Researcher: The target is an antibiotic biosynthesis monooxygenase from Campylobacterales, with this sequence: MSIKVVLNLNVESSLKKEFLLFLDENLPNVRSFNGCKHIKVYFNEDSLTMAIDEFWENKEKHQQYIEFIKQNGLMQKLQSYLSKDLELSYFDILDI
The starting binder is an antibody Fv, heavy chain and then light chain: VH: EVQLVESGGGLIQPGGSLRLSCAASGLDFSISVLSWVRQAPGKGLEWVSVINNGGNTKYADSVKGRFTISRDNSKNTLYLQMNSLRAEDTAVYYCAREGIRSLSWGQGTLVTVSS VL: DIQMTQSPSSLSASVGDRVTITCQASQDIDDDLNWYQQKPGKAPKLLIYDADTLGTGVPSRFSGSGSGTDFTFTISSLQPEDIATYYCQQQFGARWTFGQGTRLEIK

Structure prediction before any mutation:
Amino acid sequence: MSIKVVLNLNVESSLKKEFLLFLDENLPNVRSFNGCKHIKVYFNEDSLTMAIDEFWENKEKHQQYIEFIKQNGLMQKLQSYLSKDLELSYFDILDI
Amino acid sequence: EVQLVESGGGLIQPGGSLRLSCAASGLDFSISVLSWVRQAPGKGLEWVSVINNGGNTKYADSVKGRFTISRDNSKNTLYLQMNSLRAEDTAVYYCAREGIRSLSWGQGTLVTVSS
Amino acid sequence: DIQMTQSPSSLSASVGDRVTITCQASQDIDDDLNWYQQKPGKAPKLLIYDADTLGTGVPSRFSGSGSGTDFTFTISSLQPEDIATYYCQQQFGARWTFGQGTRLEIK
Repeated sequence: MSIKVVLNLNVESSLKKEFLLFLDENLPNVRSFNGCKHIKVYFNEDSLTMAIDEFWENKEKHQQYIEFIKQNGLMQKLQSYLSKDLELSYFDILDI
Repeated sequence: EVQLVESGGGLIQPGGSLRLSCAASGLDFSISVLSWVRQAPGKGLEWVSVINNGGNTKYADSVKGRFTISRDNSKNTLYLQMNSLRAEDTAVYYCAREGIRSLSWGQGTLVTVSS
Repeated sequence: DIQMTQSPSSLSASVGDRVTITCQASQDIDDDLNWYQQKPGKAPKLLIYDADTLGTGVPSRFSGSGSGTDFTFTISSLQPEDIATYYCQQQFGARWTFGQGTRLEIK
């Protein structure tokens, strides 16, 4: 059963340009990871907040991706662009 | 500057095998998403396969079970092992590196499958 | 897989003309649609990404629009060097699909 994953990020203002380049290089990796169905990024220029909206086969597949990027250092690199720790939420998809 | 150079194409009989190589430079290969796209003579573009930095692979239905994509990060090289070749696999094969706003293509290598 | 239907299959126009090519996806793909130019014997070149964003170094006479399922590519004033085949391509998922192409010729 497909699930929705939302990441909420607070982007460090002095690192915005570098962060967008990092995402450009790395989002294709997420999109092609086993279990990922779709990913879209939304940004609020005024607050420097970002939502990464993801659609996955199930929670276990997303957790495998999270473990992969923890092990290869990409999670730490992602966090280095942020002014606060990222927030991650899982949602069931409602047919409404 | 990203550069992608394909090699290994040639003439092969139906049922044969070939391995294509794509040498990459000017990029961080270990984190790159890499694809094969082919184009039969006089026809449009057809996606063949993709491999990401975690080794996850996907294949077009037309090649699944016959083609294997792989990468060697120590050599900055992408491979396509093509087995059980058919006449309809005749095409120029392009290697591509995927980014959202930057997509790089090689110049292609021709594979001809003919008796 | 997501099917991409491109129209027309071929087109003849004069230098200076406005040229329009359309692409329709079999499902909603948001704005995850690219346009490529391919000249004979060459690799495809990215012109437009995310439906409407110009690639680096691409002349401003090229533009794109649309979202969801219906997309349009426009050359505002055709130049001789624009003779090529044009392809749309969805990047919504990891499994790319392309339109069949539009061959553009000068009258």
Where does it sit, and how is each mutation judged?

Modeller: The modelled site is a helical stretch of the target from Asp24 to Ser32, the loop at Phe33 and Asn34, the strand residues Lys37, His38 and Lys40, and a second helix with Phe68, Asn72 and Leu74. The heavy chain covers the helices and the loop; the light chain covers the strand. Everything here is computed, not measured: a structure prediction model's rating of the interface stands in for the effect of each change. Residues are numbered sequentially along each chain.

Researcher: Heavy Arg97, in CDR-H3, forms a salt bridge with target Glu25. Light Asp32, in CDR-L1, forms one with target Lys40. True or false: relative to the parent, heavy Arg97Asn + light Asp32Lys would favor binding to the target.

Modeller: False; the design is predicted to disfavor binding, by a wide margin. The model finds no placement it trusts, so new contacts can't be read. A likely reason is charge: Asn97 can't pair with Glu25, and Lys32 sets a positive charge facing Lys40. The parent stays.

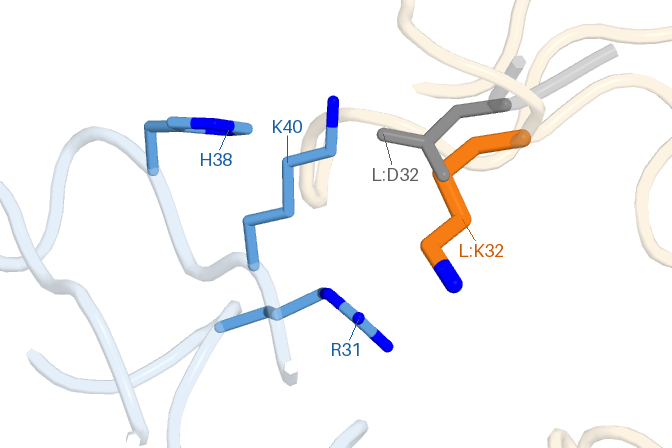
Light Asp32Lys near target Arg31, His38 and Lys40; the old side chain is gray, the new one orange and the target's residues blue. Dashes in these pictures mark polar contacts in a single prediction; only those that persist from model to model count as bonds in the text.

Researcher: Next, heavy Lys58His + heavy Arg101Lys + light Phe92Tyr. Lys58, in CDR-H2, packs against target Ser32. Arg101, in CDR-H3, holds target Asp24 through a backbone hydrogen bond and a salt bridge. Phe92, in CDR-L3, lies on target His38 and bonds to it through its own backbone. Does this leave the binder binding the target better or worse than the parent?

Modeller: Better, by prediction, and all three mutations carry forward. His58 still packs on Ser32 and now hydrogen-bonds to its backbone. Lys101 keeps the backbone bond to Asp24 but not the salt bridge, and Tyr92 holds His38 as Phe92 did. The new His58 bond is the clearest gain, though the three changes aren't separated.

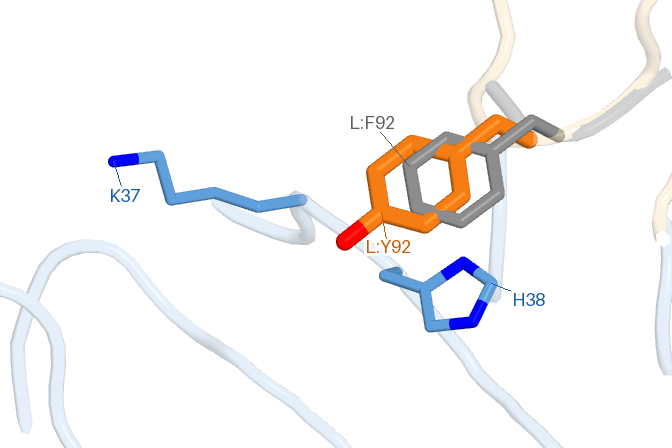
Light Phe92Tyr beside target Lys37 and His38.

Researcher: In CDR-H3, heavy Glu98 packs on target Pro28 and forms a salt bridge with target Arg31, while heavy Ser102 hydrogen-bonds to target Asp24. Would heavy Glu98Ser + heavy Ser102Arg be considered an affinity-maturing change?

Modeller: No, it is predicted to erode affinity. Ser98 still touches Pro28 but loses Arg31. Arg102 gains a salt bridge with Asp24, and light Asp32 picks one up with Arg31. The contacts alone don't explain the drop, since salt bridges are both lost and gained. The parent is unchanged.

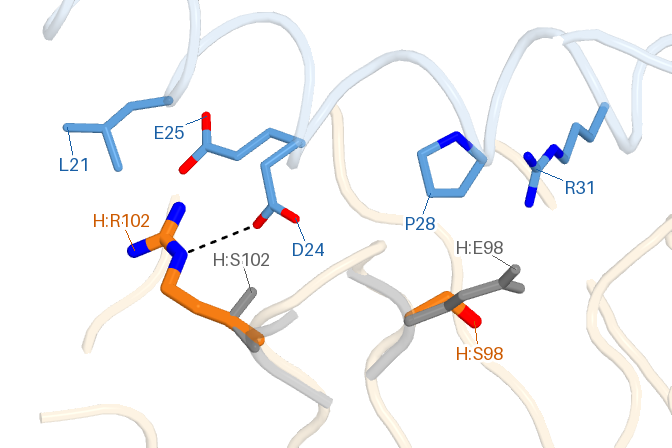
Heavy Glu98Ser and Ser102Arg, with target Leu21, Asp24, Glu25, Pro28 and Arg31.

Researcher: Heavy Asn52, in CDR-H2, hydrogen-bonds to the backbone of target Asn29 and to the side chain of target Ser32, and packs on both. Light Tyr92 covers His38. Would heavy Asn52Gln + light Tyr92Lys be a gain or a loss for binding to the target?

Modeller: A loss, and a large one in the predictions. The pose is too uncertain to list new contacts. Gln52 keeps the amide but is longer, which may spoil a close fit; Lys92 also gives up the aromatic ring, so the blame can't be divided. The design is dropped.

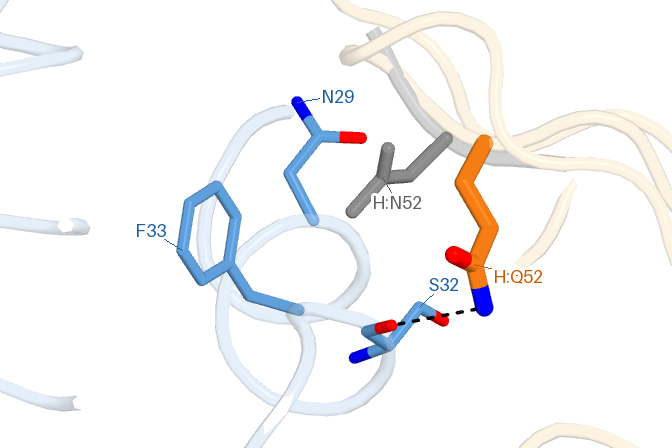
Heavy Asn52Gln near target Asn29, Ser32 and Phe33.

Researcher: Now heavy Asn56Arg + heavy Gly99Trp + heavy Ile100Leu. Asn56, in CDR-H2, packs on target Phe33 and Asn34. Gly99, in CDR-H3, only skims target Asp24 and Pro28. Ile100, beside it, packs on target Leu27 and has a backbone bond to Asp24. In terms of binding, is this variant an improvement or a regression over the parent?

Modeller: A regression, predicted to be severe. Again the model can't place the binder with confidence. Trp99 puts a bulky, rigid ring where glycine has no side chain, a plausible cause, but three changes arrive together. The parent stands.

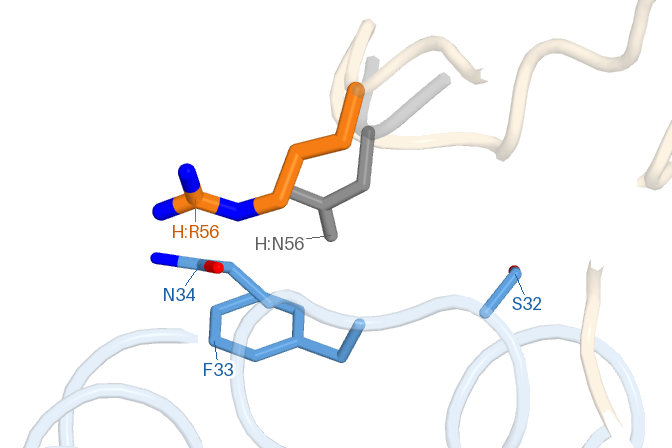
Heavy Asn56Arg near target Ser32, Phe33 and Asn34.

Researcher: Heavy Gly54, in CDR-H2, sits near target Phe68 with little contact. Light Asp31, in CDR-L1, forms a salt bridge with target Lys40. True or false: relative to the parent, heavy Gly54Ala + light Asp31Ser would favor binding to the target.

Modeller: True, according to the model, and both mutations join the parent. Ala54 now packs on Phe33 and Phe68, Ser31 swaps the salt bridge for a hydrogen bond to Lys40, and heavy Asn56 bonds to the backbone of Asn34. The small nonpolar side chain at 54 probably suits the two phenylalanines, though Ser31 may contribute.

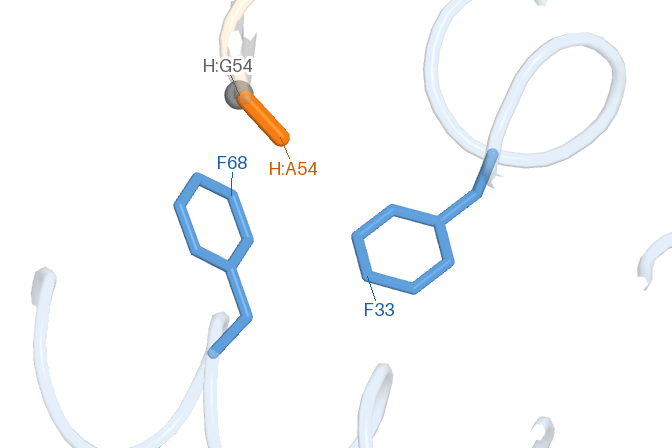
Heavy Gly54Ala facing target Phe33 and Phe68.

Researcher: Consider heavy Gly99Ala + heavy Ser102Gly + light Asp32Val. Gly99 is close to target Asp24 and Pro28, Ser102 hydrogen-bonds to Asp24, and light Asp32 pairs with Lys40. Does this leave the binder binding the target better or worse than the parent?

Modeller: Worse, in the model's estimate. Ala99 has the same neighbors as before, Gly102 makes no lasting contact, and Val32 merely brushes Arg31, His38 and Lys40. Heavy Glu98 also loses its salt bridge with Arg31. The likely cost is polar: neither Gly102 nor Val32 has a side chain that can replace the lost partner. The parent is kept.

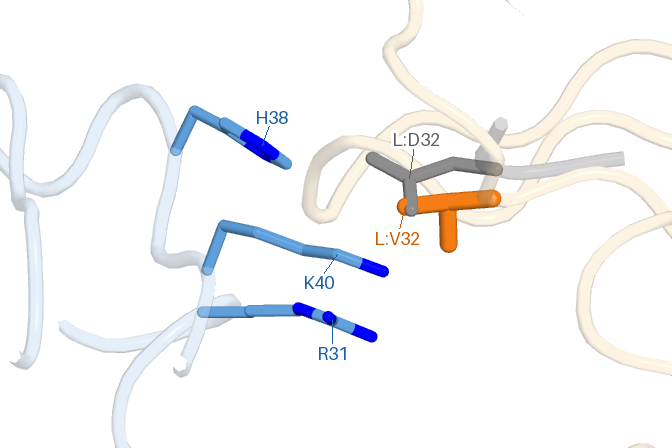
Light Asp32Val near target Arg31, His38 and Lys40.

Researcher: Then heavy Ile31Met + heavy Val33Ala + heavy Ile100His. In CDR-H1, Ile31 packs on target Glu25 and has a backbone bond to target Asn29, while Val33 packs on Pro28 and Asn29. Ile100 packs on Leu27 and Pro28, with a backbone bond to Asp24. Would this be considered an affinity-maturing change?

Modeller: Yes, it is predicted to mature affinity, and all three become part of the parent. Met31 keeps its Asn29 bond and packs on Leu74. Ala33 stays on Pro28 and gains a backbone bond to Asn29. His100 keeps its backbone hold on Asp24, still packs on Leu27 and adds a hydrogen bond to Arg31. Glu98 loses its salt bridge with Arg31. A polar ring at 100 may suit this mixed surface better than Ile, but the credit is shared.

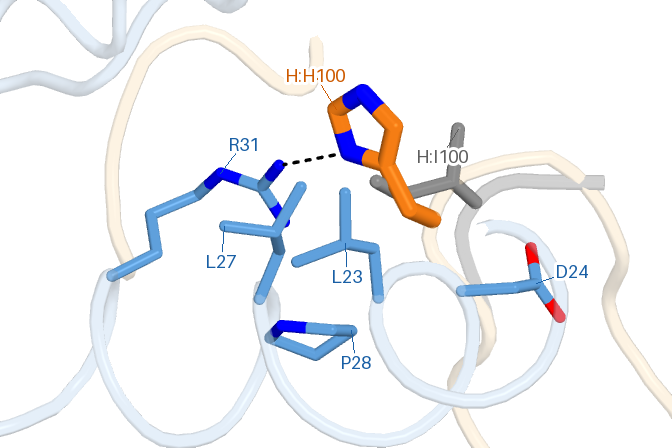
Heavy Ile100His among target Leu23, Asp24, Leu27, Pro28 and Arg31.

Researcher: Heavy Ala33 has that packing on Pro28 and backbone bond to Asn29. Heavy Asn56 packs on Phe33 and Asn34 and bonds to the Asn34 backbone. Light Ala94, in CDR-L3, packs on target Ser32. Would heavy Ala33Pro + heavy Asn56Tyr + light Ala94Phe be a gain or a loss for binding to the target?

Modeller: A loss, with a large predicted penalty. All three new residues still pack on the target, but the hydrogen bonds from 33 and 56 vanish, and heavy Asn52 loses its packing on Asn29 and its bond to the Ser32 side chain. Losing this polar network is the likely reason, with no single mutation isolated. The parent remains.

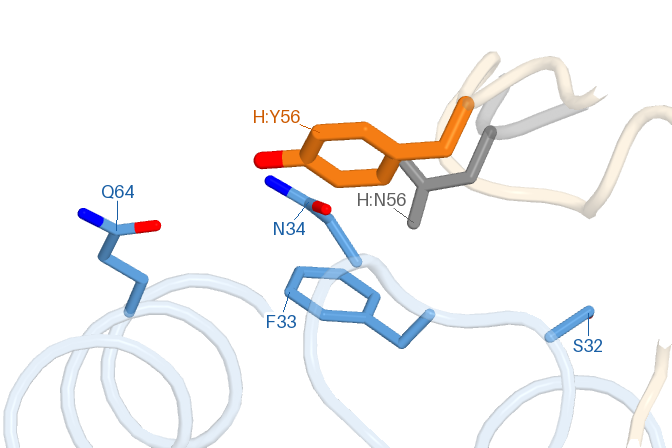
Heavy Asn56Tyr near target Ser32, Phe33, Asn34 and Gln64.

Researcher: What about heavy Asn52Trp + light Gly93Trp + light Ala94Trp? Asn52 bonds to the backbones of Asn29 and Ser32 and to the Ser32 side chain. Gly93, in CDR-L3, is near target Arg31 and Lys37, and Ala94 packs on Ser32. In terms of binding, is this variant an improvement or a regression over the parent?

Modeller: A regression, and a heavy one as modelled. No reliable pose emerges. Trp52 is far larger than Asn and can't make the same set of hydrogen bonds, which probably hurts; two more bulky rings in CDR-L3 may add to it. The parent holds.

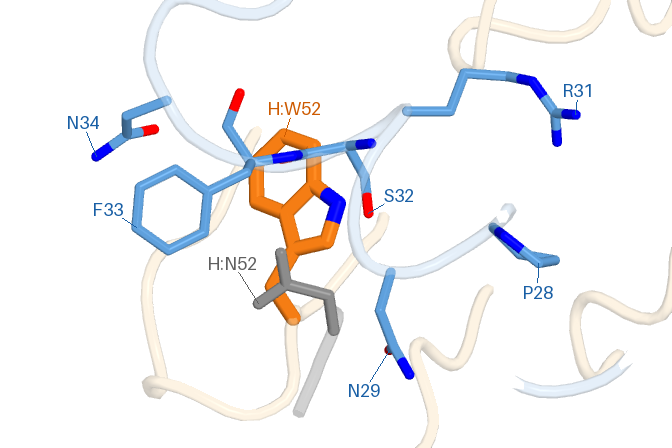
Heavy Asn52Trp laid onto the earlier design's pose, with target Pro28, Asn29, Arg31, Ser32, Phe33 and Asn34.

Researcher: Heavy Ser32, in CDR-H1, comes near target Glu25 and Asn29 without firm contact. Heavy Gly99 skims Asp24 and Pro28, and light Tyr92 packs on His38. True or false: relative to the parent, heavy Ser32Asn + heavy Gly99Ala + light Tyr92Gly would favor binding to the target.

Modeller: False; it is expected to disfavor binding. Asn32 gains a hydrogen bond to Glu25 and packs on it, and light Ala94 gains a backbone bond with Arg31. However, Gly92 only grazes the strand, and heavy Ser102 loses Asp24. Removing the whole side chain at light 92 is a likely cost, though not an isolated one. The parent is unaltered.

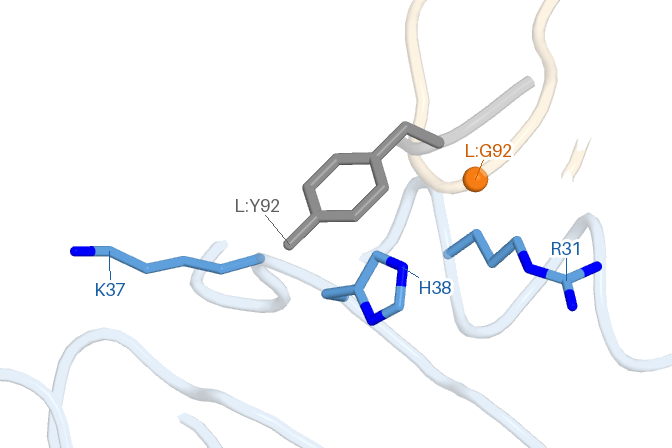
Light Tyr92Gly near target Arg31, Lys37 and His38.

Researcher: Next is heavy Ser32Thr + heavy Ala54Met + heavy Ser102Glu. Ser32 is near Glu25 and Asn29, Ala54 packs on Phe33 and Phe68, and Ser102 hydrogen-bonds to Asp24. Does this leave the binder binding the target better or worse than the parent?

Modeller: Worse, the predictions say. Thr32 bonds to Glu25, and Met54 reaches target Tyr65 as well as both phenylalanines. But Glu102 has no stable contact, and heavy Asn52, Asn53 and Asn56 each lose one. Glu102 brings a negative charge near Asp24, a plausible part of the cost. None of the three is adopted.

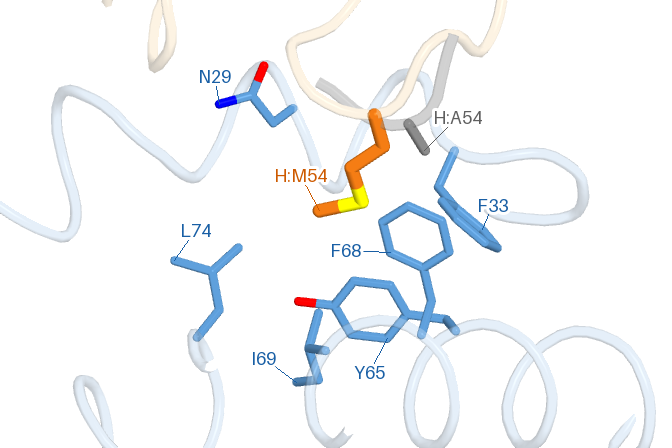
Heavy Ala54Met, with target Asn29, Phe33, Tyr65, Phe68, Ile69 and Leu74.

Researcher: Heavy Ser32 is still near Glu25, heavy Asn56 packs on Phe33 and Asn34 and bonds to the Asn34 backbone, and light Tyr92 packs on His38. Would heavy Ser32Lys + heavy Asn56Ile + light Tyr92His be considered an affinity-maturing change?

Modeller: No, the model expects it to erode affinity. Lys32 forms a salt bridge with Glu25, and His92 both packs on and hydrogen-bonds to His38. Ile56 keeps its packing but loses the bond to Asn34, and heavy Asn52, Lys101 and Ser102 each drop a hydrogen bond. Ile56's nonpolar side chain can't replace Asn's bond, which may matter here. The parent stays put.

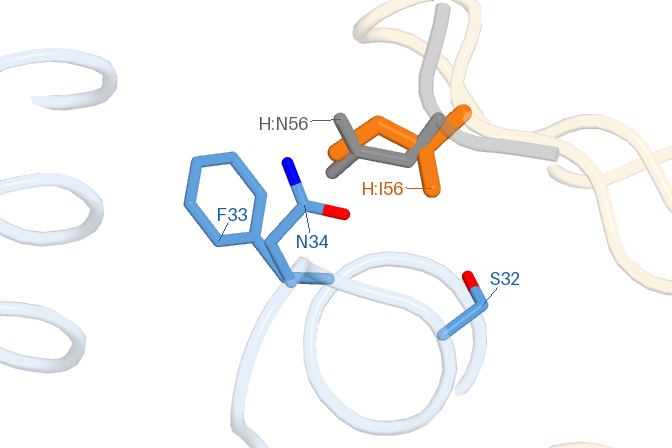
Heavy Asn56Ile near target Ser32, Phe33 and Asn34.

Researcher: Heavy Ala54 packs on Phe33 and Phe68. Heavy His100 has backbone bonds to Asp24, packs on Asp24 and Leu27, and hydrogen-bonds to Arg31. Light Tyr92 packs on His38. Would heavy Ala54Ser + heavy His100Tyr + light Tyr92Asn be a gain or a loss for binding to the target?

Modeller: Neither one; predicted binding is about level, and the parent is retained. Ser54 keeps both phenylalanines. Tyr100 holds Asp24 and Leu27 and adds Val41, while Asn92 scarcely meets His38. Heavy Glu98 regains Arg31, but heavy Lys101 and Ser102 lose their bonds to Asp24. Gains and losses plausibly cancel.

Researcher: Now heavy Asn56Ser + heavy Gly99Glu + light Ser31Phe. Asn56 has its packing and its Asn34 bond, Gly99 lies close to Asp24 and Pro28, and light Ser31 hydrogen-bonds to Lys40. In terms of binding, is this variant an improvement or a regression over the parent?

Modeller: A regression, again a large one by prediction. Ser56 reproduces Asn56's contacts. Glu99 stays near Asp24 and Pro28 without a firm hold, and Phe31 loses the Lys40 bond. Heavy Asn52 loses its hydrogen bonds to Ser32, and Lys101 its bond to Asp24. Glu99 probably repels Asp24, like charge against like, though Phe31 may share the blame. The parent continues.

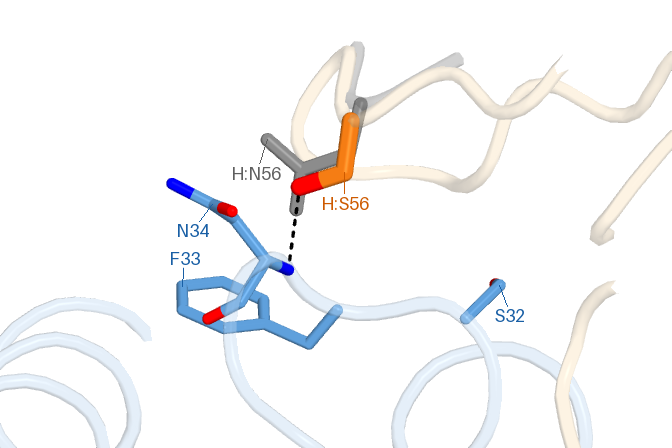
Heavy Asn56Ser near target Ser32, Phe33 and Asn34.

Researcher: Light Asp32 hydrogen-bonds to His38 and forms a salt bridge with Lys40; light Gln91, in CDR-L3, sits near Arg31. True or false: relative to the parent, light Asp32Leu + light Gln91Lys would favor binding to the target.

Modeller: False; predicted binding is essentially unaffected. Leu32 only brushes Arg31 and Ile39, and Lys91 is no closer to Arg31 than Gln was. Light Ser31 loses its bond to Lys40, but light Asp30 forms a salt bridge there. That substitute negative charge may explain why losing Asp32 costs little in this design. The parent isn't replaced.

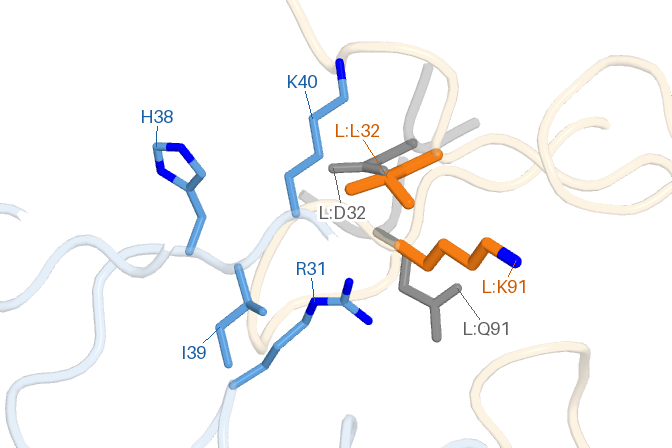
Light Asp32Leu and Gln91Lys near target Arg31, His38, Ile39 and Lys40.

Researcher: Then heavy Asn52Leu + light Asp32Tyr + light Gly93Glu. Asn52 has its hydrogen bonds to Asn29 and Ser32, Asp32 holds His38 and Lys40, and Gly93 lies near Arg31 and Lys37. Does this leave the binder binding the target better or worse than the parent?

Modeller: Worse, and by a large predicted margin. The model has no firm pose to offer. Leu52 is close to Asn in size but can't hydrogen-bond through its side chain, a likely reason, though the two light-chain changes can't be excluded. The parent survives.

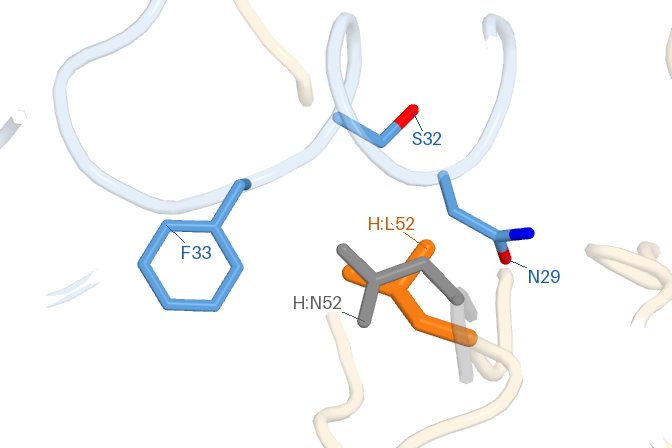
Heavy Asn52Leu near target Asn29, Ser32 and Phe33.

Researcher: Heavy Asp28, in CDR-H1, sits close to target Glu25, negative beside negative. Heavy Gly99 skims Asp24 and Pro28, and light Ser31 hydrogen-bonds to Lys40. Would heavy Asp28Gly + heavy Gly99Arg + light Ser31Thr be considered an affinity-maturing change?

Modeller: No, affinity is predicted to stay flat. Gly28 removes the like charge, Arg99 forms a salt bridge with Asp24, and Thr31 keeps the Lys40 bond. Heavy Lys101 and Ser102 both lose their bonds to Asp24, which may offset the new salt bridge. The parent is kept as it is.

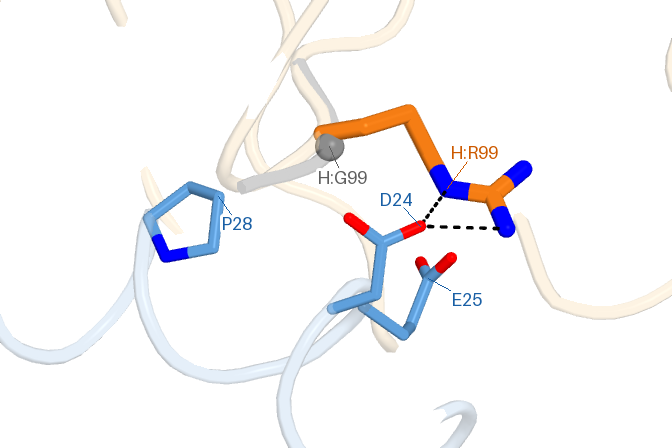
Heavy Gly99Arg near target Asp24, Glu25 and Pro28.

Researcher: Which design is best overall, then?

Modeller: The parent that emerges from the Ile31Met + Val33Ala + Ile100His design. Against the start it carries heavy Ile31Met, Val33Ala, Gly54Ala, Lys58His, Ile100His and Arg101Lys, plus light Asp31Ser and Phe92Tyr. It is predicted to bind far better than the start, with a confidently modelled interface. Its sequence: VH: EVQLVESGGGLIQPGGSLRLSCAASGLDFSMSALSWVRQAPGKGLEWVSVINNAGNTHYADSVKGRFTISRDNSKNTLYLQMNSLRAEDTAVYYCAREGHKSLSWGQGTLVTVSS VL: DIQMTQSPSSLSASVGDRVTITCQASQDIDSDLNWYQQKPGKAPKLLIYDADTLGTGVPSRFSGSGSGTDFTFTISSLQPEDIATYYCQQQYGARWTFGQGTRLEIK

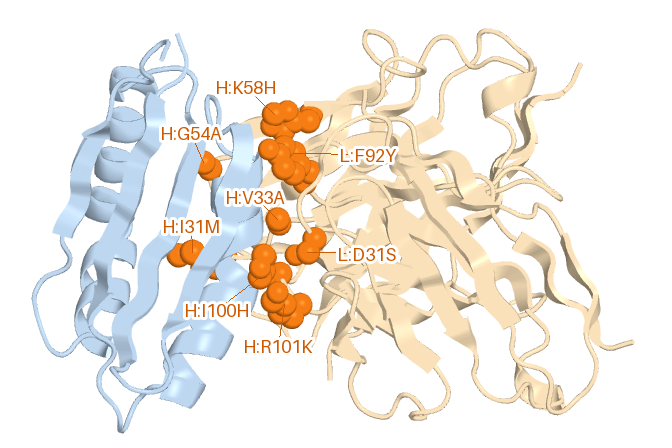
The whole final complex, target in pale blue and binder in pale orange, with the side chains that differ from the start as orange spheres.

Researcher: What does this target want from a binder?

Modeller: The predictions favor the following, with the caution that every design combines mutations.

Heavy 52 is the firmest lesson. Asn bonds to Asn29 and Ser32, and Gln, Trp and Leu all come with large predicted losses. Keep a compact side chain that can hydrogen-bond.

At heavy 56, keep Asn on Phe33 and Asn34. Arg, Tyr, Ile and Ser all appear in losing designs, though Ser preserves the contacts, so its own effect is unclear. At heavy 54, a small side chain suits Phe33 and Phe68: Ala is in a winning design, Ser in a level one and the larger Met in a losing one. His at heavy 58 adds a bond to the Ser32 backbone.

Around Asp24, heavy 100 does well with a polar aromatic residue, His or Tyr. Avoid negative charge at heavy 99 and 102. Gly at 99 is a safe choice, and Arg is tolerated in one design. In CDR-H1, Met31 and Ala33 belong to a winning set, while Pro33 appears in a losing one.

On the light chain, Lys40 wants a negative or hydrogen-bonding partner. Ser or Thr at 31 serves, and Asp32 helps, though Asp30 can apparently stand in for it. Avoid Lys at 32. Tyr at light 92 suits His38; Lys and Gly there come with losses. Keep light 93 and 94 small, since the bulky replacements appear only in designs with large predicted losses.